Designing a minibinder against a Blautia DUF5659 protein

How can a small protein settle against a surface that is part oily and part charged? The site on this target, the DUF5659 domain-containing protein from Blautia, mixes aromatic and aliphatic side chains with acidic and basic ones. A binder must cover the greasy parts without stripping water from polar groups and leaving them unpartnered.

The target sequence is: MQKKFQKAGLIKMNDLKLNKELYKYEDIILVTKVFSHLALIEVEEDNNYWKCRFKNCRYNTEQTELEFENYLIDYINSKGRKNDHL

The starting binder, 69 residues long, is: MLTKEDLIEILKESYEEYGGSSGYVFAFAAKVKDTDLKEIGIEALKEMADKGYIEKETLKMAIDILLSN

A model of the two together, with the target as the first chain:
Amino acid sequence: MQKKFQKAGLIKMNDLKLNKELYKYEDIILVTKVFSHLALIEVEEDNNYWKCRFKNCRYNTEQTELEFENYLIDYINSKGRKNDHL
Amino acid sequence: MLTKEDLIEILKESYEEYGGSSGYVFAFAAKVKDTDLKEIGIEALKEMADKGYIEKETLKMAIDILLSN
């Protein structure tokens, strides 16, 4: 029992779940390529989510997931952004 | 021709637009990575970090992206 609870807690994967209604697969894949030097990111589909598993992170995994999602949101917004000076 | 100072102003505006979220850092890195602005972009990001707009770990991640092939 103790070993099972510790293993479950130790192997709690840092899956980033992205609602399929809000995020397109193509955008997710593009951002995984931008982040490819920071982590191996595996994308898996289920009924409601794109599940992004972060492996071999060079930096803190939770921070990497946060930065990935922050950039993904920005990327999606920039495709319709009015003030694109770069 | 854009200067480092121009890039810093763009980054400051992006910081405020994102409510302090760090997504603008990676958007900036991706935009300048394959351009002649890459080197001054790295210096601009370092200065933004020195000014407290960018956490050290976020800066390291962004620079790693900029220097990747």

All structures and outcomes here are computed, and none is confirmed by experiment. The starting binder cannot be placed reliably on the target. Each trial modifies the best design so far and is compared with it.

What happens with K60→L + M61→R + S68→A, in the binder's fourth helix and the loop after it? The result is a poorer predicted binder. Neither version has a dependable position on the target, so there are no contacts to explain the loss.

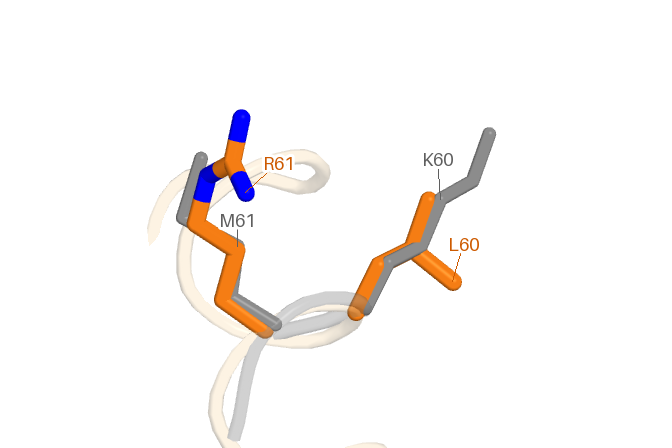
K60→L and M61→R, with the old binder laid onto the new pose and no target residue near enough to draw; close-ups show old side chains in gray, new ones in orange and target residues in blue. These views use one predicted model apiece and draw its polar contacts as dashes; the discussion ignores those that don't recur across predictions.

How does G23→L + F26→I + S68→L fare, with its changes in the second helix and the end loop? This is also a poorer predicted binder. Despite the added leucines, its placement stays uncertain, and no single substitution can be blamed.

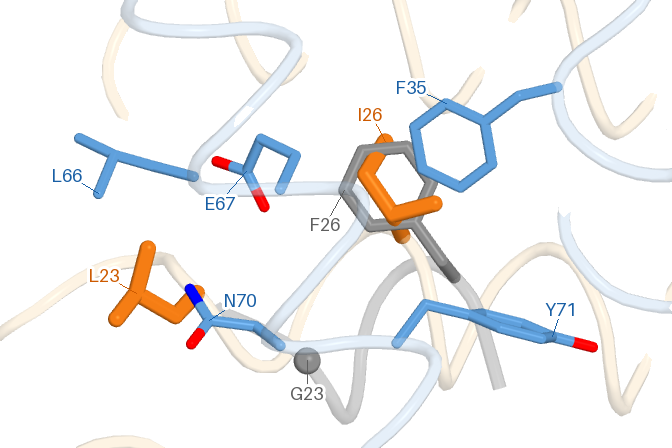
G23→L and F26→I, with target F35, L66, E67, N70 and Y71.

What does A27→L do in the second helix? It gives a better predicted binder, which is carried forward. The binder now takes a definite position, with L27 resting against target Y71, D74, Y75 and S78. Leucine probably reaches a tyrosine-lined patch that alanine's methyl group is too short to cover.

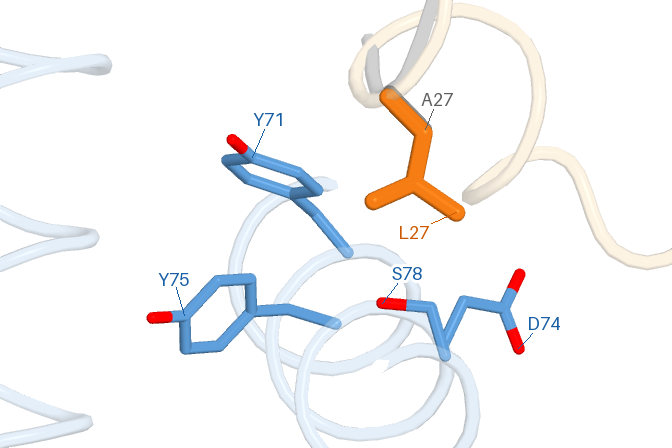
A27→L, with target Y71, D74, Y75 and S78.

And F26→H, next door? The variant is a far poorer predicted binder. Binder F26 lies against target F35, E67 and Y71, but with histidine the complex loses its defined arrangement. In this sequence, a smaller, more polar ring may offer the target's aromatics too little nonpolar surface.

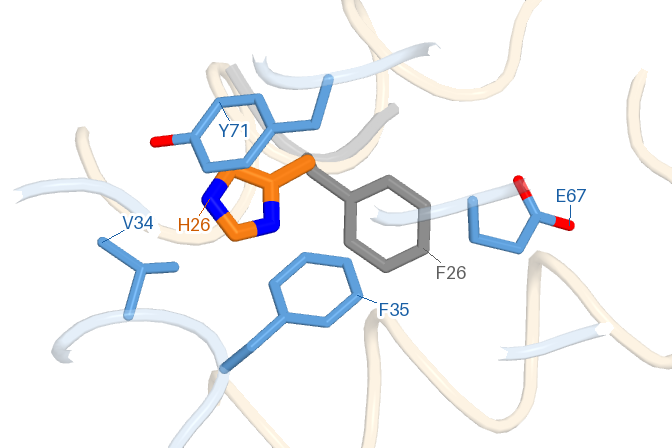
F26→H, with the variant laid onto the earlier design's pose beside target V34, F35, E67 and Y71.

What comes of I8→V + F26→H + E57→I, spread over the first, second and fourth helices? Together they make a better predicted binder, and all three are kept. Binder H26 touches target F35 and Y71 and hydrogen-bonds to E67. Where binder E57 only grazes target Y59, N60 and Q63, isoleucine sits against Y59 and Q63, and binder M61 gains contact with target T64. Binder position 8 makes no lasting contact either way.

Since histidine alone does badly, its value evidently depends on the rest of the binder. The new contacts in the fourth helix may supply the support, but the effects of V8 and I57 cannot be separated.

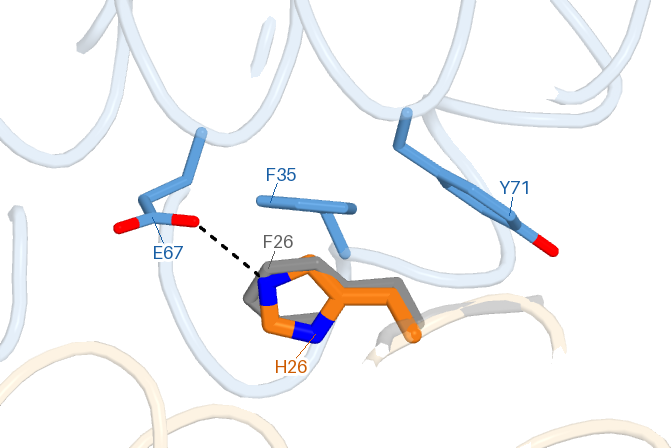
F26→H, with target F35, E67 and Y71.

Does S14→R, in the first helix, make a difference? Predicted binding is about the same, so serine stays. Serine has no steady partner, whereas arginine reaches target N83 and hydrogen-bonds to the backbone of L86. Meanwhile binder K31 loses its contact and salt bridge with target D84, so gain and loss may cancel.

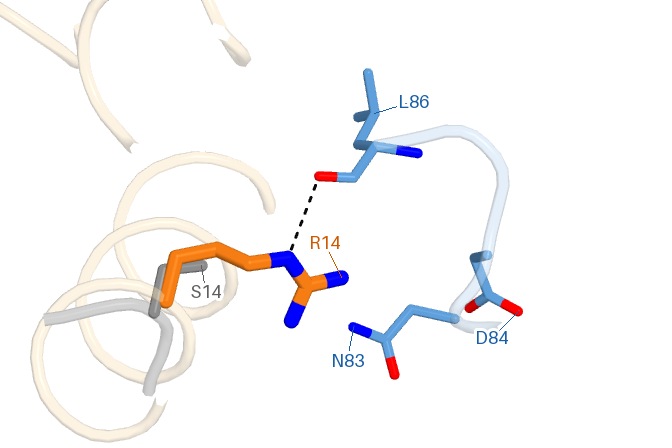
S14→R, with target N83, D84 and L86.

What about H26→Y in the second helix? This is a far better predicted binder and becomes the best design so far. Tyrosine keeps histidine's contacts with target F35 and Y71 and its hydrogen bond to E67, and it also lies against E67. Elsewhere, binder E17 gains a backbone hydrogen bond to target R81, and binder L27 gains contact with target S78. Tyrosine seems to combine the broad ring of phenylalanine with a hydrogen-bond donor for the target's carboxylate.

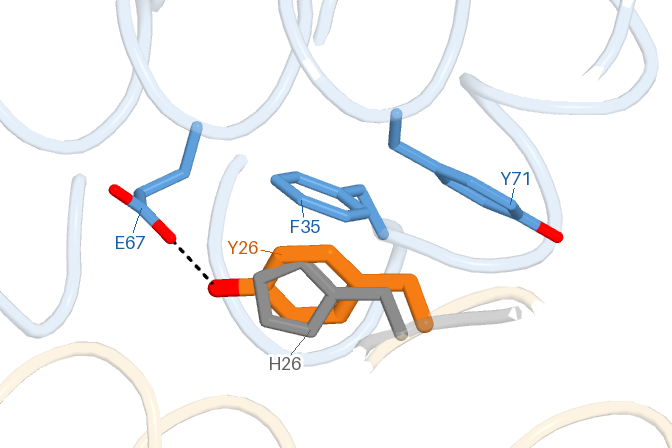
H26→Y, with target F35, E67 and Y71.

How does the design respond to Y18→A + I57→V + I65→K, in the first and fourth helices? It becomes a far poorer predicted binder, with no reliable placement. Beforehand, binder Y18 covers target D74, S78 and R81, binder I57 meets target Y59 and Q63, and binder I65 nestles against target V34, F35 and L38. Removing a ring, trimming a side chain and putting a charge on an oily patch could each contribute.

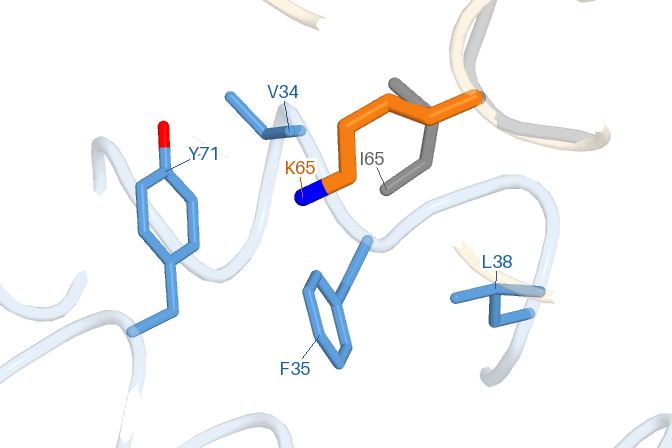
I65→K, with the variant laid onto the earlier design's pose beside target V34, F35, L38 and Y71.

What follows from V32→E in the second helix? A far poorer predicted binder results. Valine only brushes target L86 and glutamate has no steady partner, yet the whole binder shifts. Binder Y24 picks up target E67 and Y71, and binder V25 meets target D74, while binder I10 loses target L86 and binder E17 loses its packing and backbone hydrogen bond with target R81. The slight direct contact does not explain so large an effect, and the charge may instead disturb the binder's own packing.

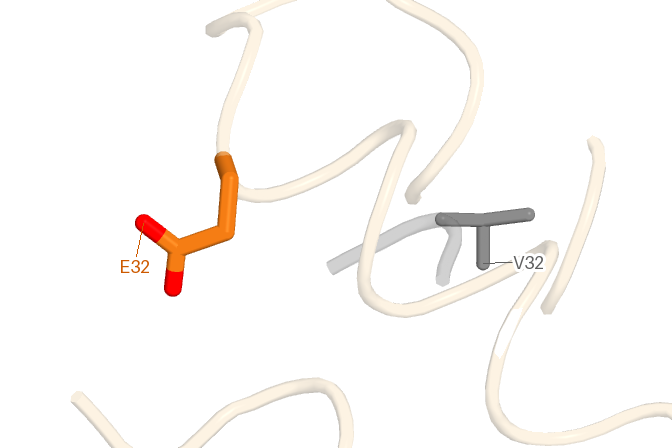
V32→E, with the old binder laid onto the new pose and no target residue near enough to draw.

Does S21→K, in the loop before the second helix, change anything? The variant is neither a better nor a poorer predicted binder. Serine's hydrogen bond to target D74 disappears, and lysine finds no lasting replacement. The bond may be dispensable because the backbone of binder G23 and Y24 also engages D74.

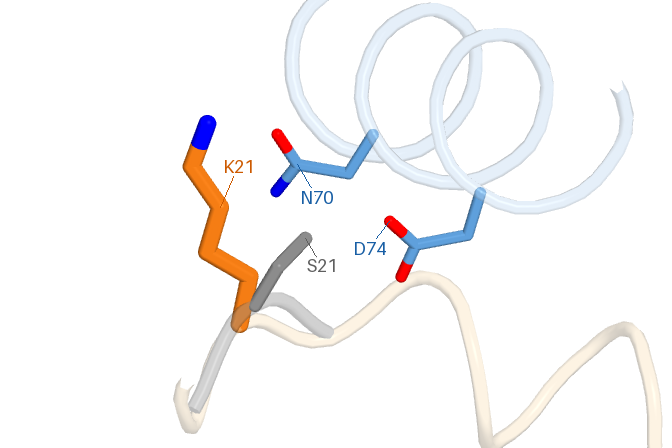
S21→K, with target N70 and D74.

And S21→R at the same position? Again the prediction hardly moves, and serine stays. Arginine trades the hydrogen bond for a salt bridge with target D74 and leans on target I73. An exposed ion pair may only just repay the cost of displacing water and immobilizing a long side chain.

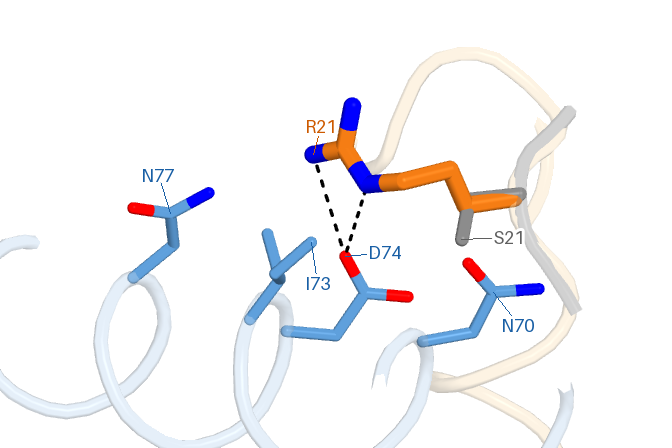
S21→R, with target N70, I73, D74 and N77.

What does S68→L do by itself in the end loop? It yields a comparable predicted binder and is not kept. Both side chains touch target H37, and binder N69 gains a backbone hydrogen bond to that histidine. This edge of the interface may be too exposed to reward extra nonpolar surface.

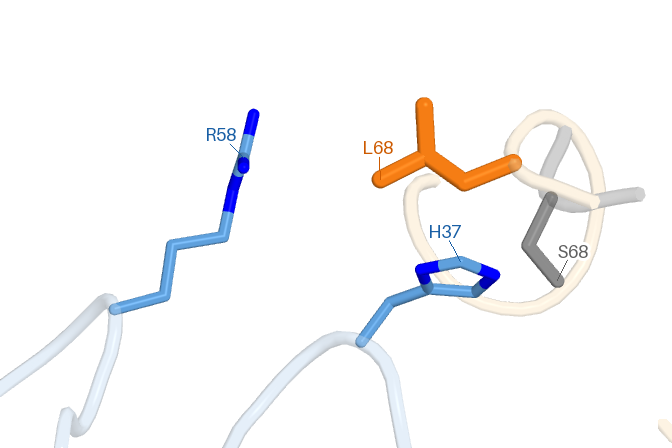
S68→L, with target H37 and R58.

How does G23→K + D64→Y + I65→W turn out, in the second and fourth helices? The design is a far poorer predicted binder and no longer settles in a clear position. In the best design so far, binder G23 hydrogen-bonds through its backbone to target D74. Binder D64 touches target L38, forms a salt bridge with R58 and hydrogen-bonds to Y59, while binder I65 covers target V34, F35 and L38. Every replacement is bulkier and the salt bridge loses its acid, so crowding and lost charge pairing are both plausible, though neither is isolated.

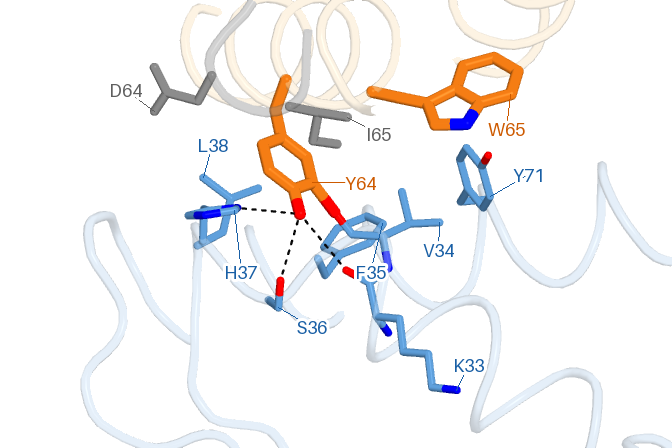
D64→Y and I65→W, with target K33, V34, F35, S36, H37, L38 and Y71.

What is the effect of Y26→I in the second helix? Isoleucine makes a far poorer predicted binder. It still meets target F35 and Y71 but neither touches nor hydrogen-bonds to E67. Binder L27 also loses target D74 and S78, and binder E17 loses its backbone bond to target R81. Position 26 appears to help seat other parts of the interface.

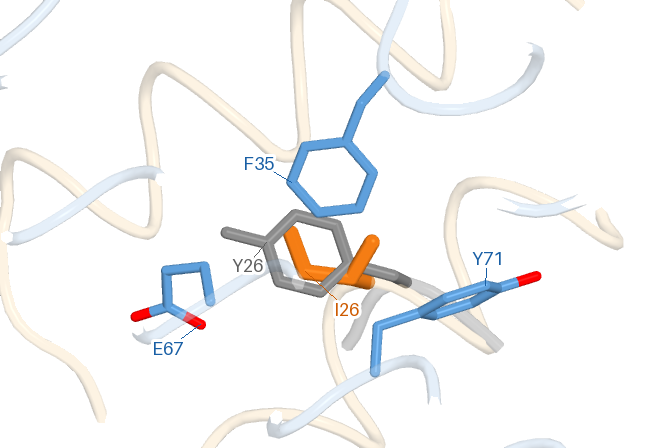
Y26→I, with target F35, E67 and Y71.

How does Y26→L compare with the tyrosine design? It too is a far poorer predicted binder. Leucine keeps target F35 and Y71 and gives up E67. Although binder A30 gains contact with target Y71, binder E17 and Y18 both lose packing against target R81, and the backbone bond from E17 goes too. As two differently branched side chains fare alike, the missing ring and hydroxyl are the likelier cause.

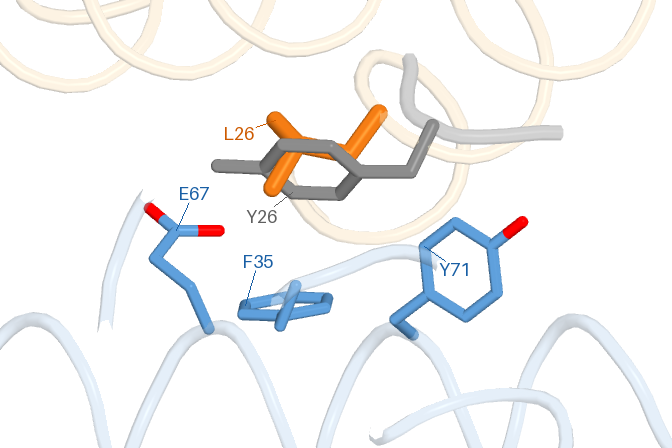
Y26→L, with target F35, E67 and Y71.

What happens with S22→T, at the start of the second helix? The two designs are about equal as predicted binders, so serine remains. Threonine preserves the hydrogen bonds to target E67 and N70 and adds some packing against E67. The shared hydroxyl probably does the useful work.

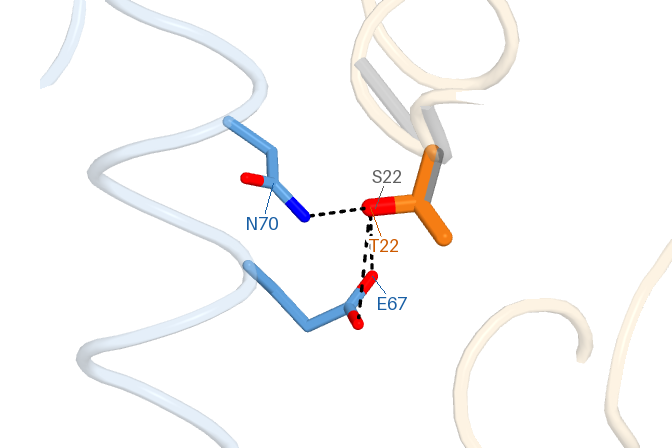
S22→T, with target E67 and N70.

What does K31→R bring, further along that helix? Predicted binding is essentially unchanged, and lysine stays. Lysine touches target D84 and L86 and forms a salt bridge with D84. Arginine leaves D84 but keeps L86 and hydrogen-bonds to its backbone, while binder E17 ends up near the like charge of target D84. The target's tail seems to accept either arrangement.

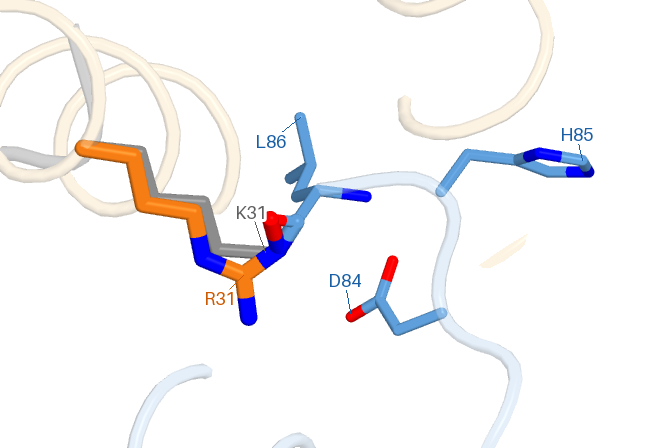
K31→R, with target D84, H85 and L86.

How does L27→K, in the same helix, play out? The outcome is a poorer predicted binder. Leucine's close fit against target Y71, D74, Y75 and S78 gives way to glancing contacts with Y71, D74, S78, N83, D84 and L86. Lysine forms no salt bridge with either aspartate, which suggests that nonpolar bulk matters more here than complementary charge.

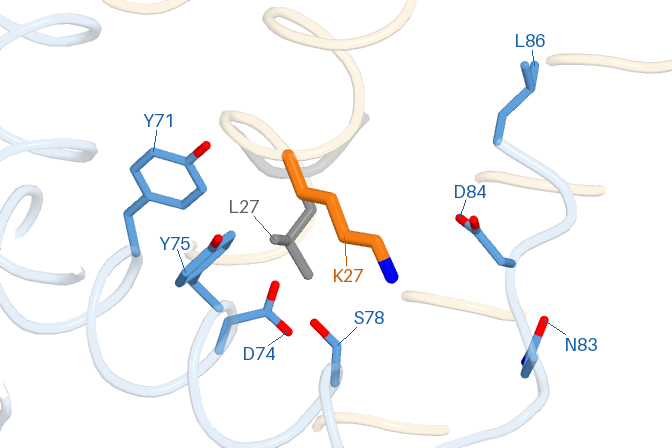
L27→K, with target Y71, D74, Y75, S78, N83, D84 and L86.

What about N69→L, at the binder's C-terminus? It gives an equivalent predicted binder and is not adopted. Both residues merely skim target H37, so their different chemistry probably has little to act on.

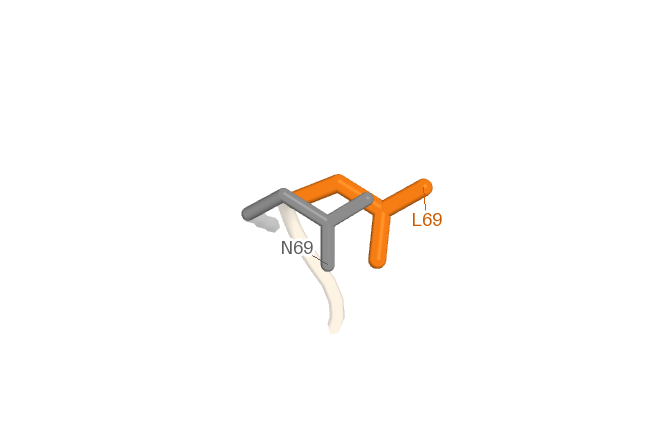
N69→L, with no target residue near enough to draw.

The best design overall carries I8→V + F26→Y + A27→L + E57→I relative to the start. It is a far better predicted binder, with a confidently modelled interface.

Its sequence is: MLTKEDLVEILKESYEEYGGSSGYVYLFAAKVKDTDLKEIGIEALKEMADKGYIEKITLKMAIDILLSN

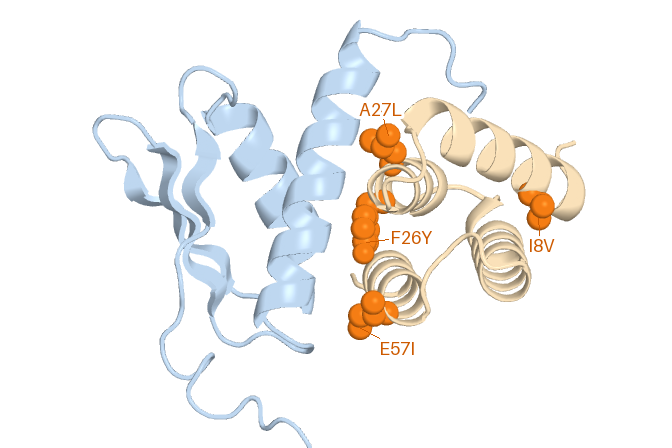
The whole final complex, with the target in pale blue, the binder in pale orange and side chains that differ from the start as orange spheres.

So what does this target want from a binder? The predictions most clearly favor tyrosine at binder position 26, lying against target F35 and Y71 and hydrogen-bonding to E67. Beside it they favor leucine at 27, covering the patch around target Y71 and Y75.

The model supports this center with nonpolar binder residues: I57 and M61 near target Y59 and Q63, and I65 on target V34, F35 and L38. Binder D64 pairs with target R58, binder E17 and Y18 engage target R81, the backbone of binder G23 and Y24 meets target D74, and a hydroxyl at binder position 22 serves target E67 and N70. Apart from position 22, these are not varied singly, so their individual importance is less certain.

The predictions disfavor isoleucine or leucine at binder position 26, alanine or lysine at 27, and glutamate at 32, as well as the combined changes tried at 18, 57 and 65 or at 23, 64 and 65. Binder positions 14, 21, 31, 68 and 69 tolerate the single substitutions tried, but new contacts at these margins bring no clear predicted gain.